# A Minibinder for a Phosphotyrosine Phosphatase Domain

A glutamine stands on a target loop, its polar amide beside a greasy patch of valines. The target is a phosphotyrosine protein phosphatase I domain-containing protein, and a 93-residue minibinder meets it mainly through the binder's fourth helix. Nothing here was tested in an assay: all structures and effects on binding are a model's predictions.

Target sequence: MRTVLFVCGENTFRSVMSEAIFNADPPEGWHAESAGVQAASAINPVAADLLREVGIDVGGKTPRLVTRDLVAGAARVVTFGCLDRCPAGAREKSEDWPLPGATGKTRDELREVRDELVSRIDRLKASLAPGALPTKG

Starting binder: NLYSNFESEEERESYMNALYYLDKLLERFPELRKTFYEVLEKYGIKPEDLKKGEIKPEIMQKFFSSISGYKGQEFDDLKENILFSLFRLQLMQ

Backbone model:
């Protein structure tokens, strides 16, 4: 079982939604987890609402701090909205999705973030398929 | 360089980016400078050694947990940039 680890600021919106979207239909041999560089006391209730709109129940998820063990145990790491570039080649297993957090956003704007996460996670799942289908020469 | 404890320029850049945003935070919220230096003292970090990579994620997490009443997108963005820059450095090590 290989892990995709989603990391955002407080583990209340972007990373928790990504975990739930990924785990709703995970590729064989994979599951997702999430954490934050800080941990709030609870997930953002708008995140739960937006997931329910697409048939996903986040359950009793509680925000948590990212740890070295979570990072070391992950096969892939996704972060959200780093202002500078992710260091090229430093860790082959990490990438950054420049998506905004929930602060100061309307529900419609947050729904757009949810839809973009669905799209990006679909592409991520395709890239994790074993031996991606070769192009016809 | 006497002040470089990094194995690559990319590591140094990520650390210096964290310091850049920390400096912006303390310029914008100057009343927090005292609390920050108290946290540095608690961890035995001299201000002249800041550029040597001494600021670790747990130190900044302790600093942010010790302050309250700060809200809003400007504060949150600065905090997030500091913590993510240090987290990215951690990923490289």
């Amino acid at each position: 079982m290989r892990t995709v680890l989603f990391v955002c600021g407080e583990n209340t919106f972007r990373s928790v939604m990504s975990e739930a979207i990924f785990n709703a239909d995970p590729p064989e041999g994979w599951h997702a987890e999430s954490a934050g560089v800080q941990a709030a006391s609870a997930i953002n209730p708008v995140a739960a609402d937006l997931l329910r709109e697409v048939g996903i129940d986040v359950g009793g998820k509680t925000p948590r701090l990212v740890t070295r063990d979570l990072v070391a145990g992950a096969a892939r790491v996704v972060t959200f909205g780093c202002l500078d570039r992710c260091p090229a080649g430093a860790r082959e297993k990490s990438e950054d999705w420049p998506l905004p957090g929930a602060t100061g956003k309307t529900r419609d704007e947050l729904r757009e973030v949810r839809d973009e996460l669905v799209s990006r996670i679909d592409r991520l799942k395709a890239s994790l398929a074993p031996g991606a289908l070769p192009t016809k020469g | 360089n006497l002040y470089s404890n990094f194995e690559s320029e990319e590591e140094r850049e990520s650390y210096m980016n964290a310091l850049y945003y920390l400096d912006k935070l303390l310029e914008r919220f100057p009343e927090l400078r005292k609390t920050f230096y108290e946290v540095l003292e608690k961890y035995g970090i001299k201000p002249e050694d800041l550029k040597k990579g001494e600021i670790k994620p747990e130190i900044m997490q302790k600093f942010f947990s010790s302050i309250s009443g700060y809200k809003g997108q400007e504060f949150d963005d600065l905090k997030e940039n500091i913590l993510f820059s240090l987290f990215r450095l951690q990923l490289m090590q």

Each mutant is made from the current lead, the best binder so far, and its mutations carry forward only if it becomes the new lead.

## The valine patch and its polar border

Problem: Binder Asn17 hydrogen-bonds to target Asp84, while Gln90 grazes target Arg68. What follows from changing asparagine 17 to lysine and glutamine 90 to lysine?

Solution: The pair is predicted to destabilize the complex, and no reliable pose emerges. Added positive charge near target arginines may be unwelcome.

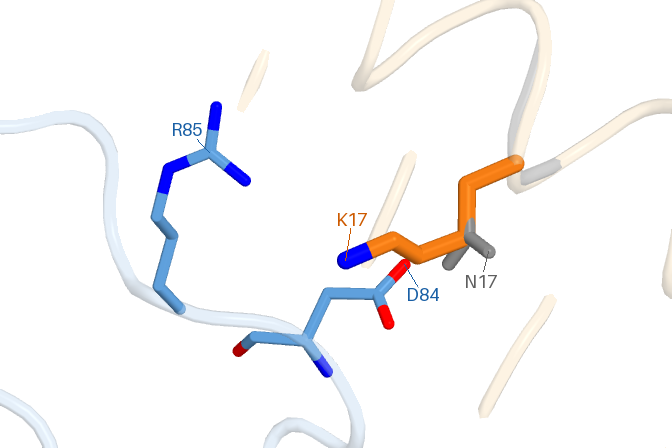
Asparagine 17 to lysine, overlaid on the earlier pose near target Asp84 and Arg85, with the old side chain gray, the new orange and target residues blue. The close-ups each come from a single predicted structure, whose polar contacts are dashed; the text counts only contacts that most of the models share.

Problem: Binder Glu13 forms a salt bridge with target Arg85, and Phe84 lies against target Val7, Cys8, Gly9, Val37 and Thr79. How do glutamate 13 to aspartate and phenylalanine 84 to isoleucine fare?

Solution: Destabilization is predicted, with the binder's placement uncertain. The shorter acid may miss its partner, or isoleucine may leave the ring's space unfilled.

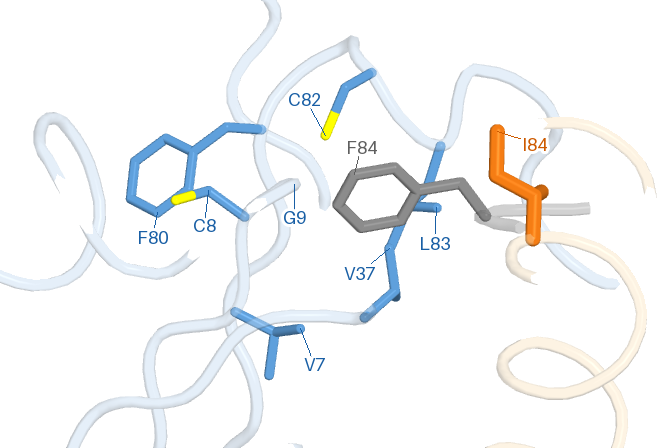
Phenylalanine 84 to isoleucine, with target Val7, Cys8, Gly9 and Val37.

Problem: Binder Glu80 touches target Gly9 and pairs with target Arg14; binder Leu83 rests on target Val37 and Gln38. What about glutamate 80 to lysine with leucine 83 to aspartate?

Solution: This mutant is predicted to destabilize the complex. No dependable pose results, but lysine could repel the arginine, and aspartate would be costly to bury.

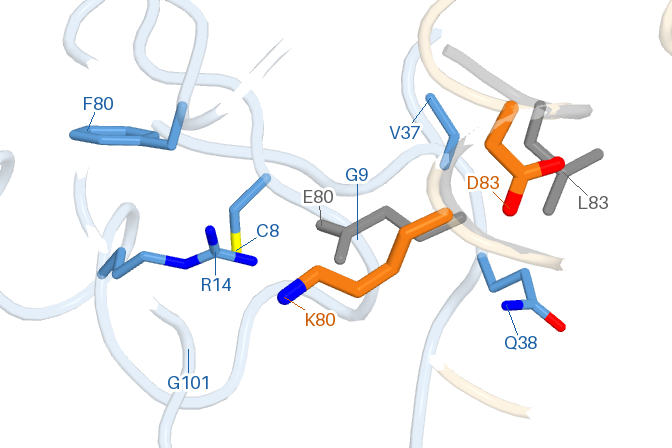
Glutamate 80 to lysine and leucine 83 to aspartate, overlaid near target Arg14, Val37 and Gln38.

Problem: Binder Gln73 brushes target Thr103 and Lys105, and Gln93 just reaches target Arg91. What do glutamine 73 to leucine and glutamine 93 to glutamate do?

Solution: The model predicts a less stable complex and cannot place the binder confidently. Such faint contacts do not explain why.

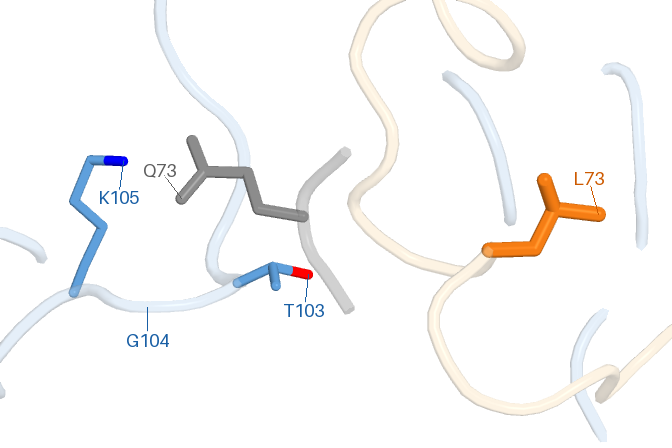
Glutamine 73 to leucine, overlaid near target Thr103, Gly104 and Lys105.

## Around the target's Gln38 loop

Problem: Binder Glu10 touches target Pro87, and binder Leu83 contacts target Val37 and Gln38. What comes of glutamate 10 to aspartate with leucine 83 to asparagine?

Solution: Together they are predicted to stabilize the complex, and the mutant becomes the current lead. Both positions keep their packing, and Asn83 adds a hydrogen bond to target Gln38. As the pose shifts, binder Gln61 moves its hydrogen bond from the backbone of target Val37 to that of Ala39 and meets target Leu65. Binder Gln93 settles against target Arg68, while binder Glu80 loses its salt bridge and Asn81 its packing. An amide may suit this polar edge, though neither mutation is tested alone.

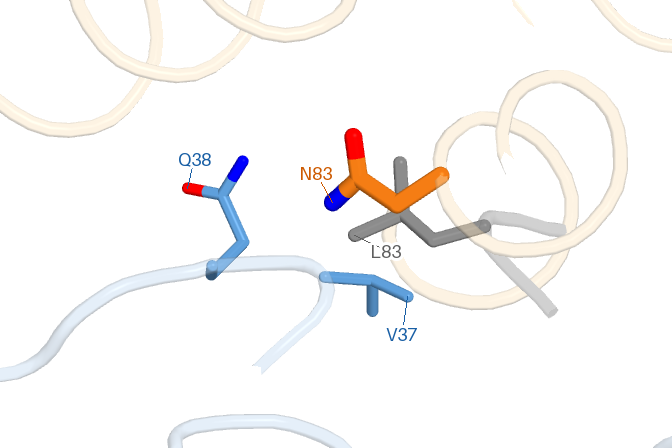
Leucine 83 to asparagine, with target Val37 and Gln38.

Problem: Binder Glu58 and Met60 lightly touch target Leu65 and Gln38, respectively. How does the complex respond to glutamate 58 to leucine and methionine 60 to asparagine?

Solution: Strong destabilization is predicted, without a settled pose. The sparse contacts offer little explanation; asparagine might weaken the binder's third helix.

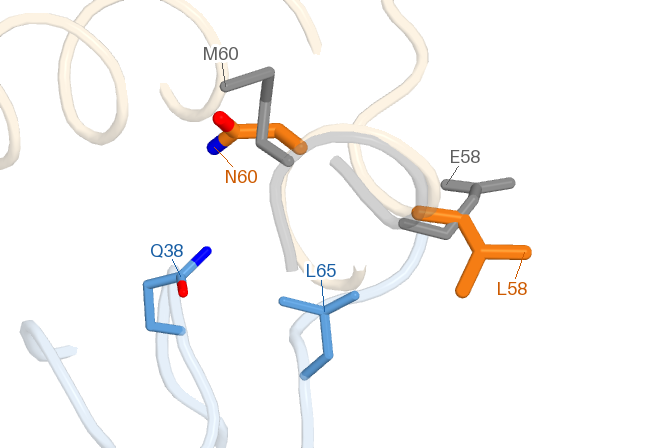
Glutamate 58 to leucine and methionine 60 to asparagine, overlaid near target Gln38 and Leu65.

Problem: Binder Met60 skims target Gln38, while Asn83 hydrogen-bonds to it and also touches target Val37. What about methionine 60 to leucine with asparagine 83 to methionine?

Solution: These mutations are predicted to destabilize the complex. Leu60 makes no lasting contact, and Met83 retains only packing against target Gln38. Binder Lys56 also approaches the like-charged target Arg68, so both lost contacts and repulsion may contribute.

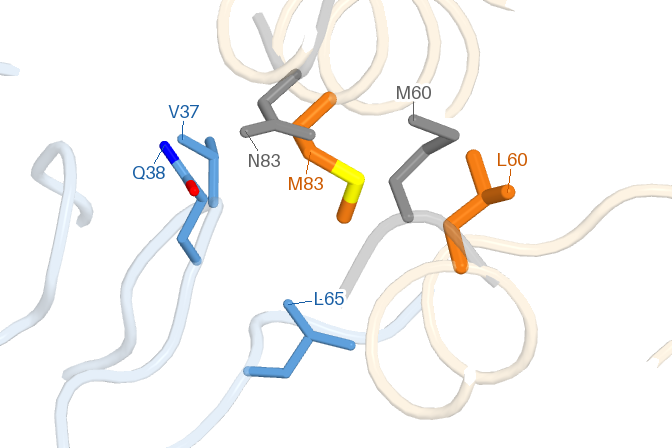
Asparagine 83 to methionine and methionine 60 to leucine, with target Val37, Gln38 and Leu65.

Problem: Binder Ile45, in a loop, has no regular target partner; Asn83 engages target Val37 and Gln38. What happens with isoleucine 45 to valine and asparagine 83 to leucine?

Solution: Predicted stability falls. The restored leucine touches both residues without the hydrogen bond, and the pose shifts, breaking binder Gln61's bond to target Ala39. This suggests that asparagine helps position the current lead, although valine's effect is not separated.

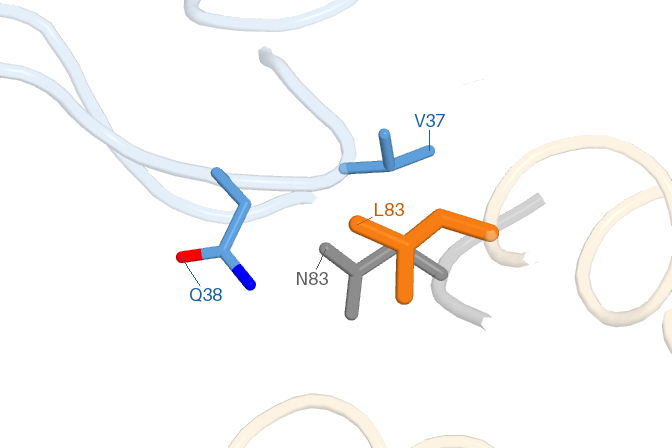
Asparagine 83 to leucine, with target Val37 and Gln38.

## Along the binder's third and fourth helices

Problem: Binder Asn81 now has no consistent target contact. What does asparagine 81 to lysine do?

Solution: This single mutation is predicted to destabilize the complex greatly, leaving the pose unresolved. Direct contacts cannot account for it.

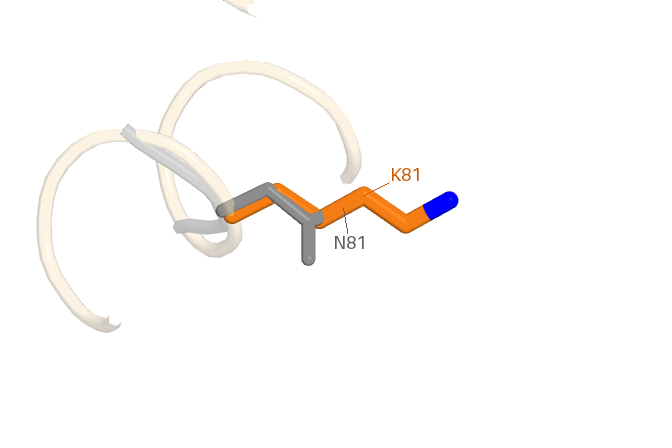
Asparagine 81 to lysine, overlaid on the earlier pose, with no target residue close enough to draw.

Problem: Binder Leu91 nestles against target Val77 and Leu83. How does leucine 91 to phenylalanine fare?

Solution: It is predicted to destabilize the complex. No trustworthy pose appears; a rigid ring may fit this space less well than branched leucine.

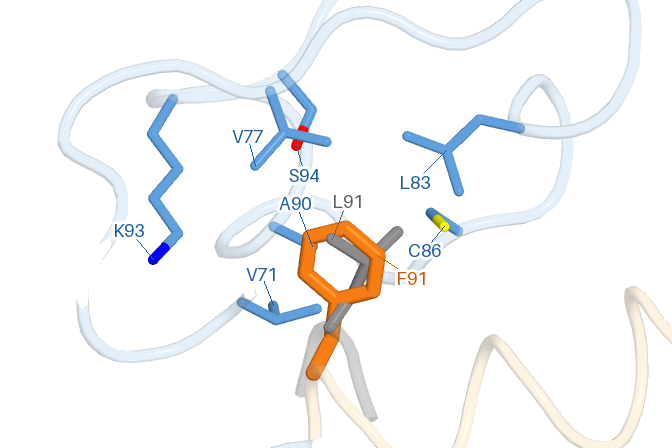
Leucine 91 to phenylalanine, with target Val71, Val77 and Leu83.

Problem: Binder Phe87 sits among target Val7, Val37, Val66 and Thr79, and Arg88 hydrogen-bonds to the backbone of target Cys82. What follows from phenylalanine 87 to tyrosine and arginine 88 to aspartate?

Solution: A large loss of stability is predicted, with no clear pose. Tyrosine may bury a hydroxyl among valines, and aspartate's side chain cannot donate arginine's hydrogen bond.

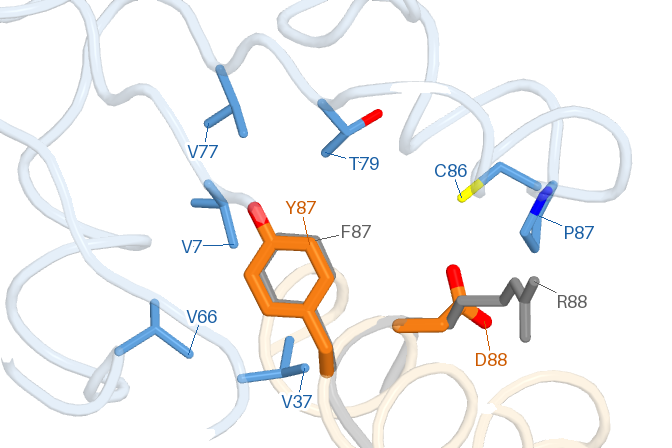
Phenylalanine 87 to tyrosine and arginine 88 to aspartate, overlaid near target Val7, Val37, Val66 and Cys86.

Problem: Binder Pro57 grazes target Leu65, and Phe64 leans on target Gln38. What about proline 57 to aspartate with phenylalanine 64 to lysine?

Solution: The pair is predicted to destabilize the complex severely. Placement is uncertain, but charged side chains probably substitute poorly for these nonpolar rings.

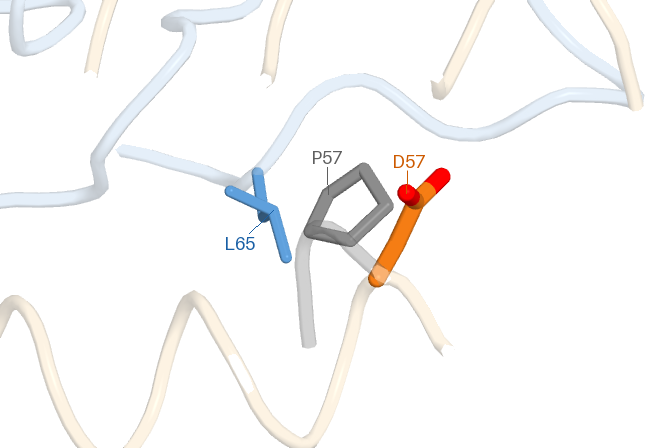
Proline 57 to aspartate, overlaid near target Leu65.

Problem: Binder Met60 brushes target Gln38, and Phe87 occupies the target's valine patch. What do methionine 60 to tyrosine and phenylalanine 87 to tyrosine do?

Solution: Marked destabilization is predicted, and the pose is unreliable. The hydroxyl at binder position 87 is again a suspect, though never tested alone.

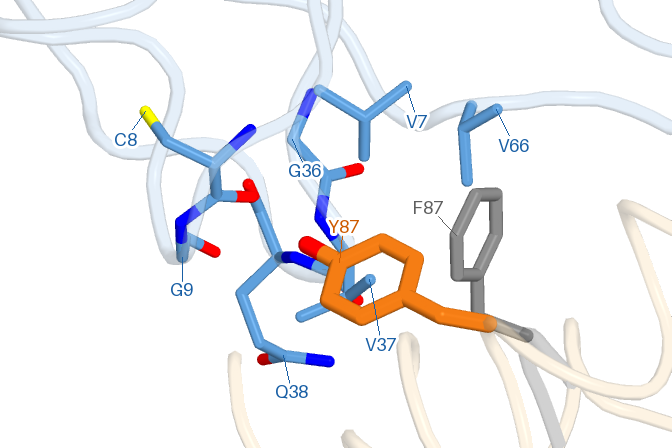
Phenylalanine 87 to tyrosine, overlaid near target Val7, Val37 and Val66.

Problem: Binder Phe87 contacts target Val7, Val37, Val66 and Thr79. What does phenylalanine 87 to tryptophan do by itself?

Solution: It is predicted to destabilize the complex sharply, with no convincing pose. The larger ring system and its polar NH may not fit among the valines.

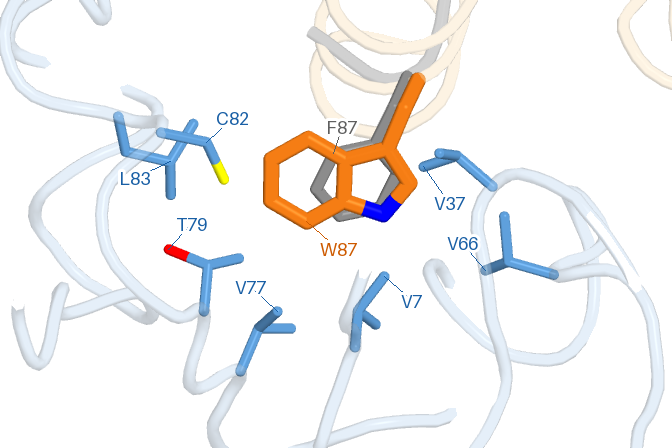
Phenylalanine 87 to tryptophan, overlaid near target Val7, Val37, Val66 and Thr79.

## The target's Cys82 loop and the flanks of the patch

Problem: Binder Arg88 hydrogen-bonds to the backbone of target Cys82. What comes of arginine 88 to phenylalanine?

Solution: The mutation is predicted to stabilize the complex and joins the current lead. Phe88 lies across target Cys82, Leu83, Arg85, Cys86 and Pro87, and binder Met92 gains contact with target Ala90. Broad packing on this loop apparently outweighs the lost hydrogen bond.

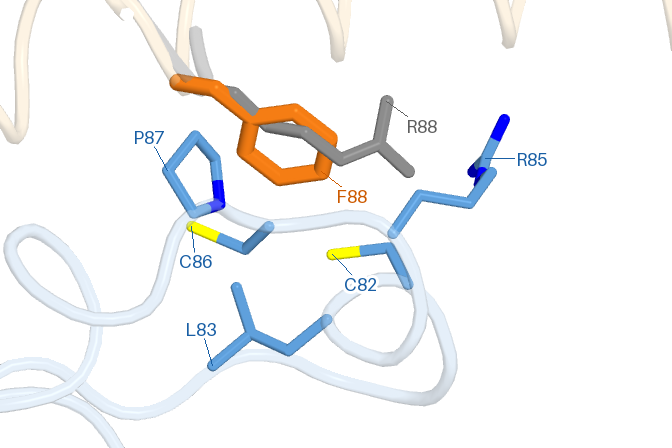
Arginine 88 to phenylalanine, with target Cys82, Leu83, Arg85, Cys86 and Pro87.

Problem: Binder Lys46, in a loop, lacks a steady target partner; Gln90 skims target Val66, Thr67, Arg68 and Val71. How do lysine 46 to serine and glutamine 90 to leucine fare?

Solution: Stabilization is predicted, and both carry forward. Leu90 packs against target Thr67, Arg68 and Val71, although binder Asn83 loses its hydrogen bond and Leu91 its contact with target Val71. Leucine's nonpolar packing is the likelier cause, but serine may contribute.

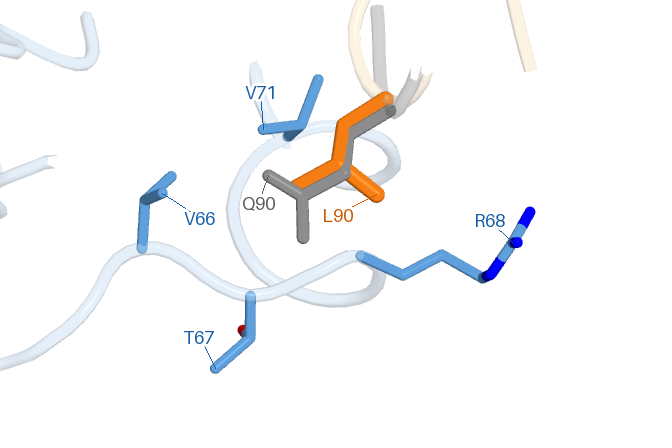
Glutamine 90 to leucine, with target Val66, Thr67, Arg68 and Val71.

Problem: Binder Pro57 now rests on target Leu65, and Leu91 on target Val77, Ala90 and Ser94. What about proline 57 to arginine with leucine 91 to aspartate?

Solution: This mutant is predicted to destabilize the complex heavily and has no dependable pose. Burying aspartate against nonpolar residues is a plausible cost, and arginine may add another.

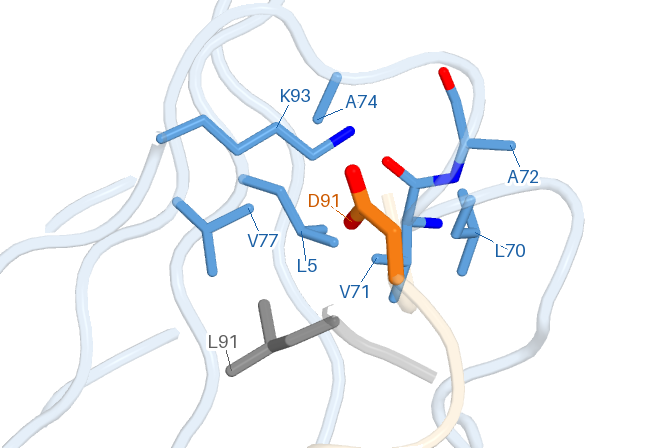
Leucine 91 to aspartate, overlaid near target Leu70, Val71 and Val77.

Problem: Binder Phe88 covers target Cys82, Leu83, Cys86 and Pro87; Leu91 meets target Val77, Ala90 and Ser94. What happens with phenylalanine 88 to isoleucine and leucine 91 to methionine?

Solution: Predicted stability drops steeply. Ile88 keeps only target Cys86, and Met91 only target Val77, although binder Asn83 regains its hydrogen bond. Both replacements are hydrophobic, so shape probably matters.

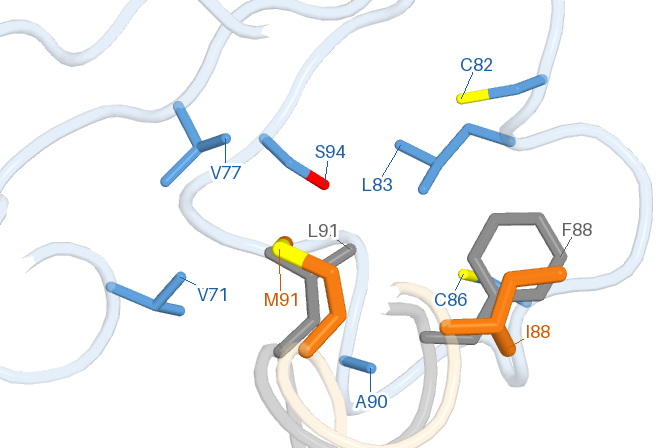
Leucine 91 to methionine and phenylalanine 88 to isoleucine, with target Val77, Cys82, Cys86 and Ala90.

Problem: Binder Phe64 lies against target Gln38. What does phenylalanine 64 to histidine do?

Solution: The change is predicted to destabilize the complex strongly, leaving the pose in doubt. A smaller, more polar ring may weaken this contact or the binder's own packing.

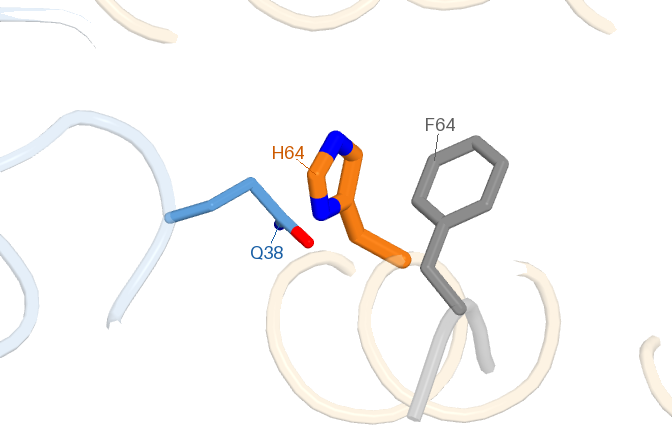
Phenylalanine 64 to histidine, overlaid near target Gln38.

## The whole interface

The best design carries glutamate 10 to aspartate, lysine 46 to serine, leucine 83 to asparagine, arginine 88 to phenylalanine and glutamine 90 to leucine. Its complex is predicted to be far more stable than the starting one, with a confidently modelled interface.

Final binder: NLYSNFESEDERESYMNALYYLDKLLERFPELRKTFYEVLEKYGISPEDLKKGEIKPEIMQKFFSSISGYKGQEFDDLKENINFSLFFLLLMQ

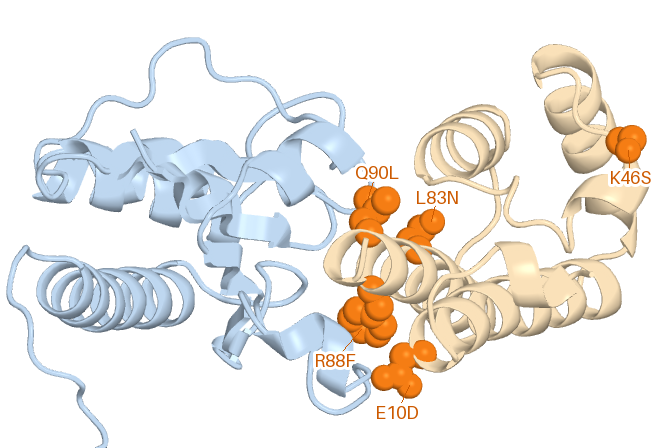
The final complex, with the target pale blue, the binder pale orange and side chains that differ from the start as orange spheres.

The predictions favor a closely fitted nonpolar face on the binder's fourth helix: Phe84 against target Gly9, Val37 and Cys82, Phe87 in the valine patch, and Phe88 across the target's Cys82 loop. Leucines extend it, with binder Leu90 by target Val71 and Leu91 by target Val77. Around target Gln38, they favor binder Phe64 and a small neutral amide at binder position 83, whose hydrogen bond appears dispensable. Binder Gln61 and Gln93 supply hydrogen bonds at the edges.

The predictions argue against lysine at binder position 81, histidine at 64, tryptophan at 87 and phenylalanine at 91. Less directly, paired mutations discourage tyrosine at 87, isoleucine at 84 or 88, and aspartate at 83, 88 or 91.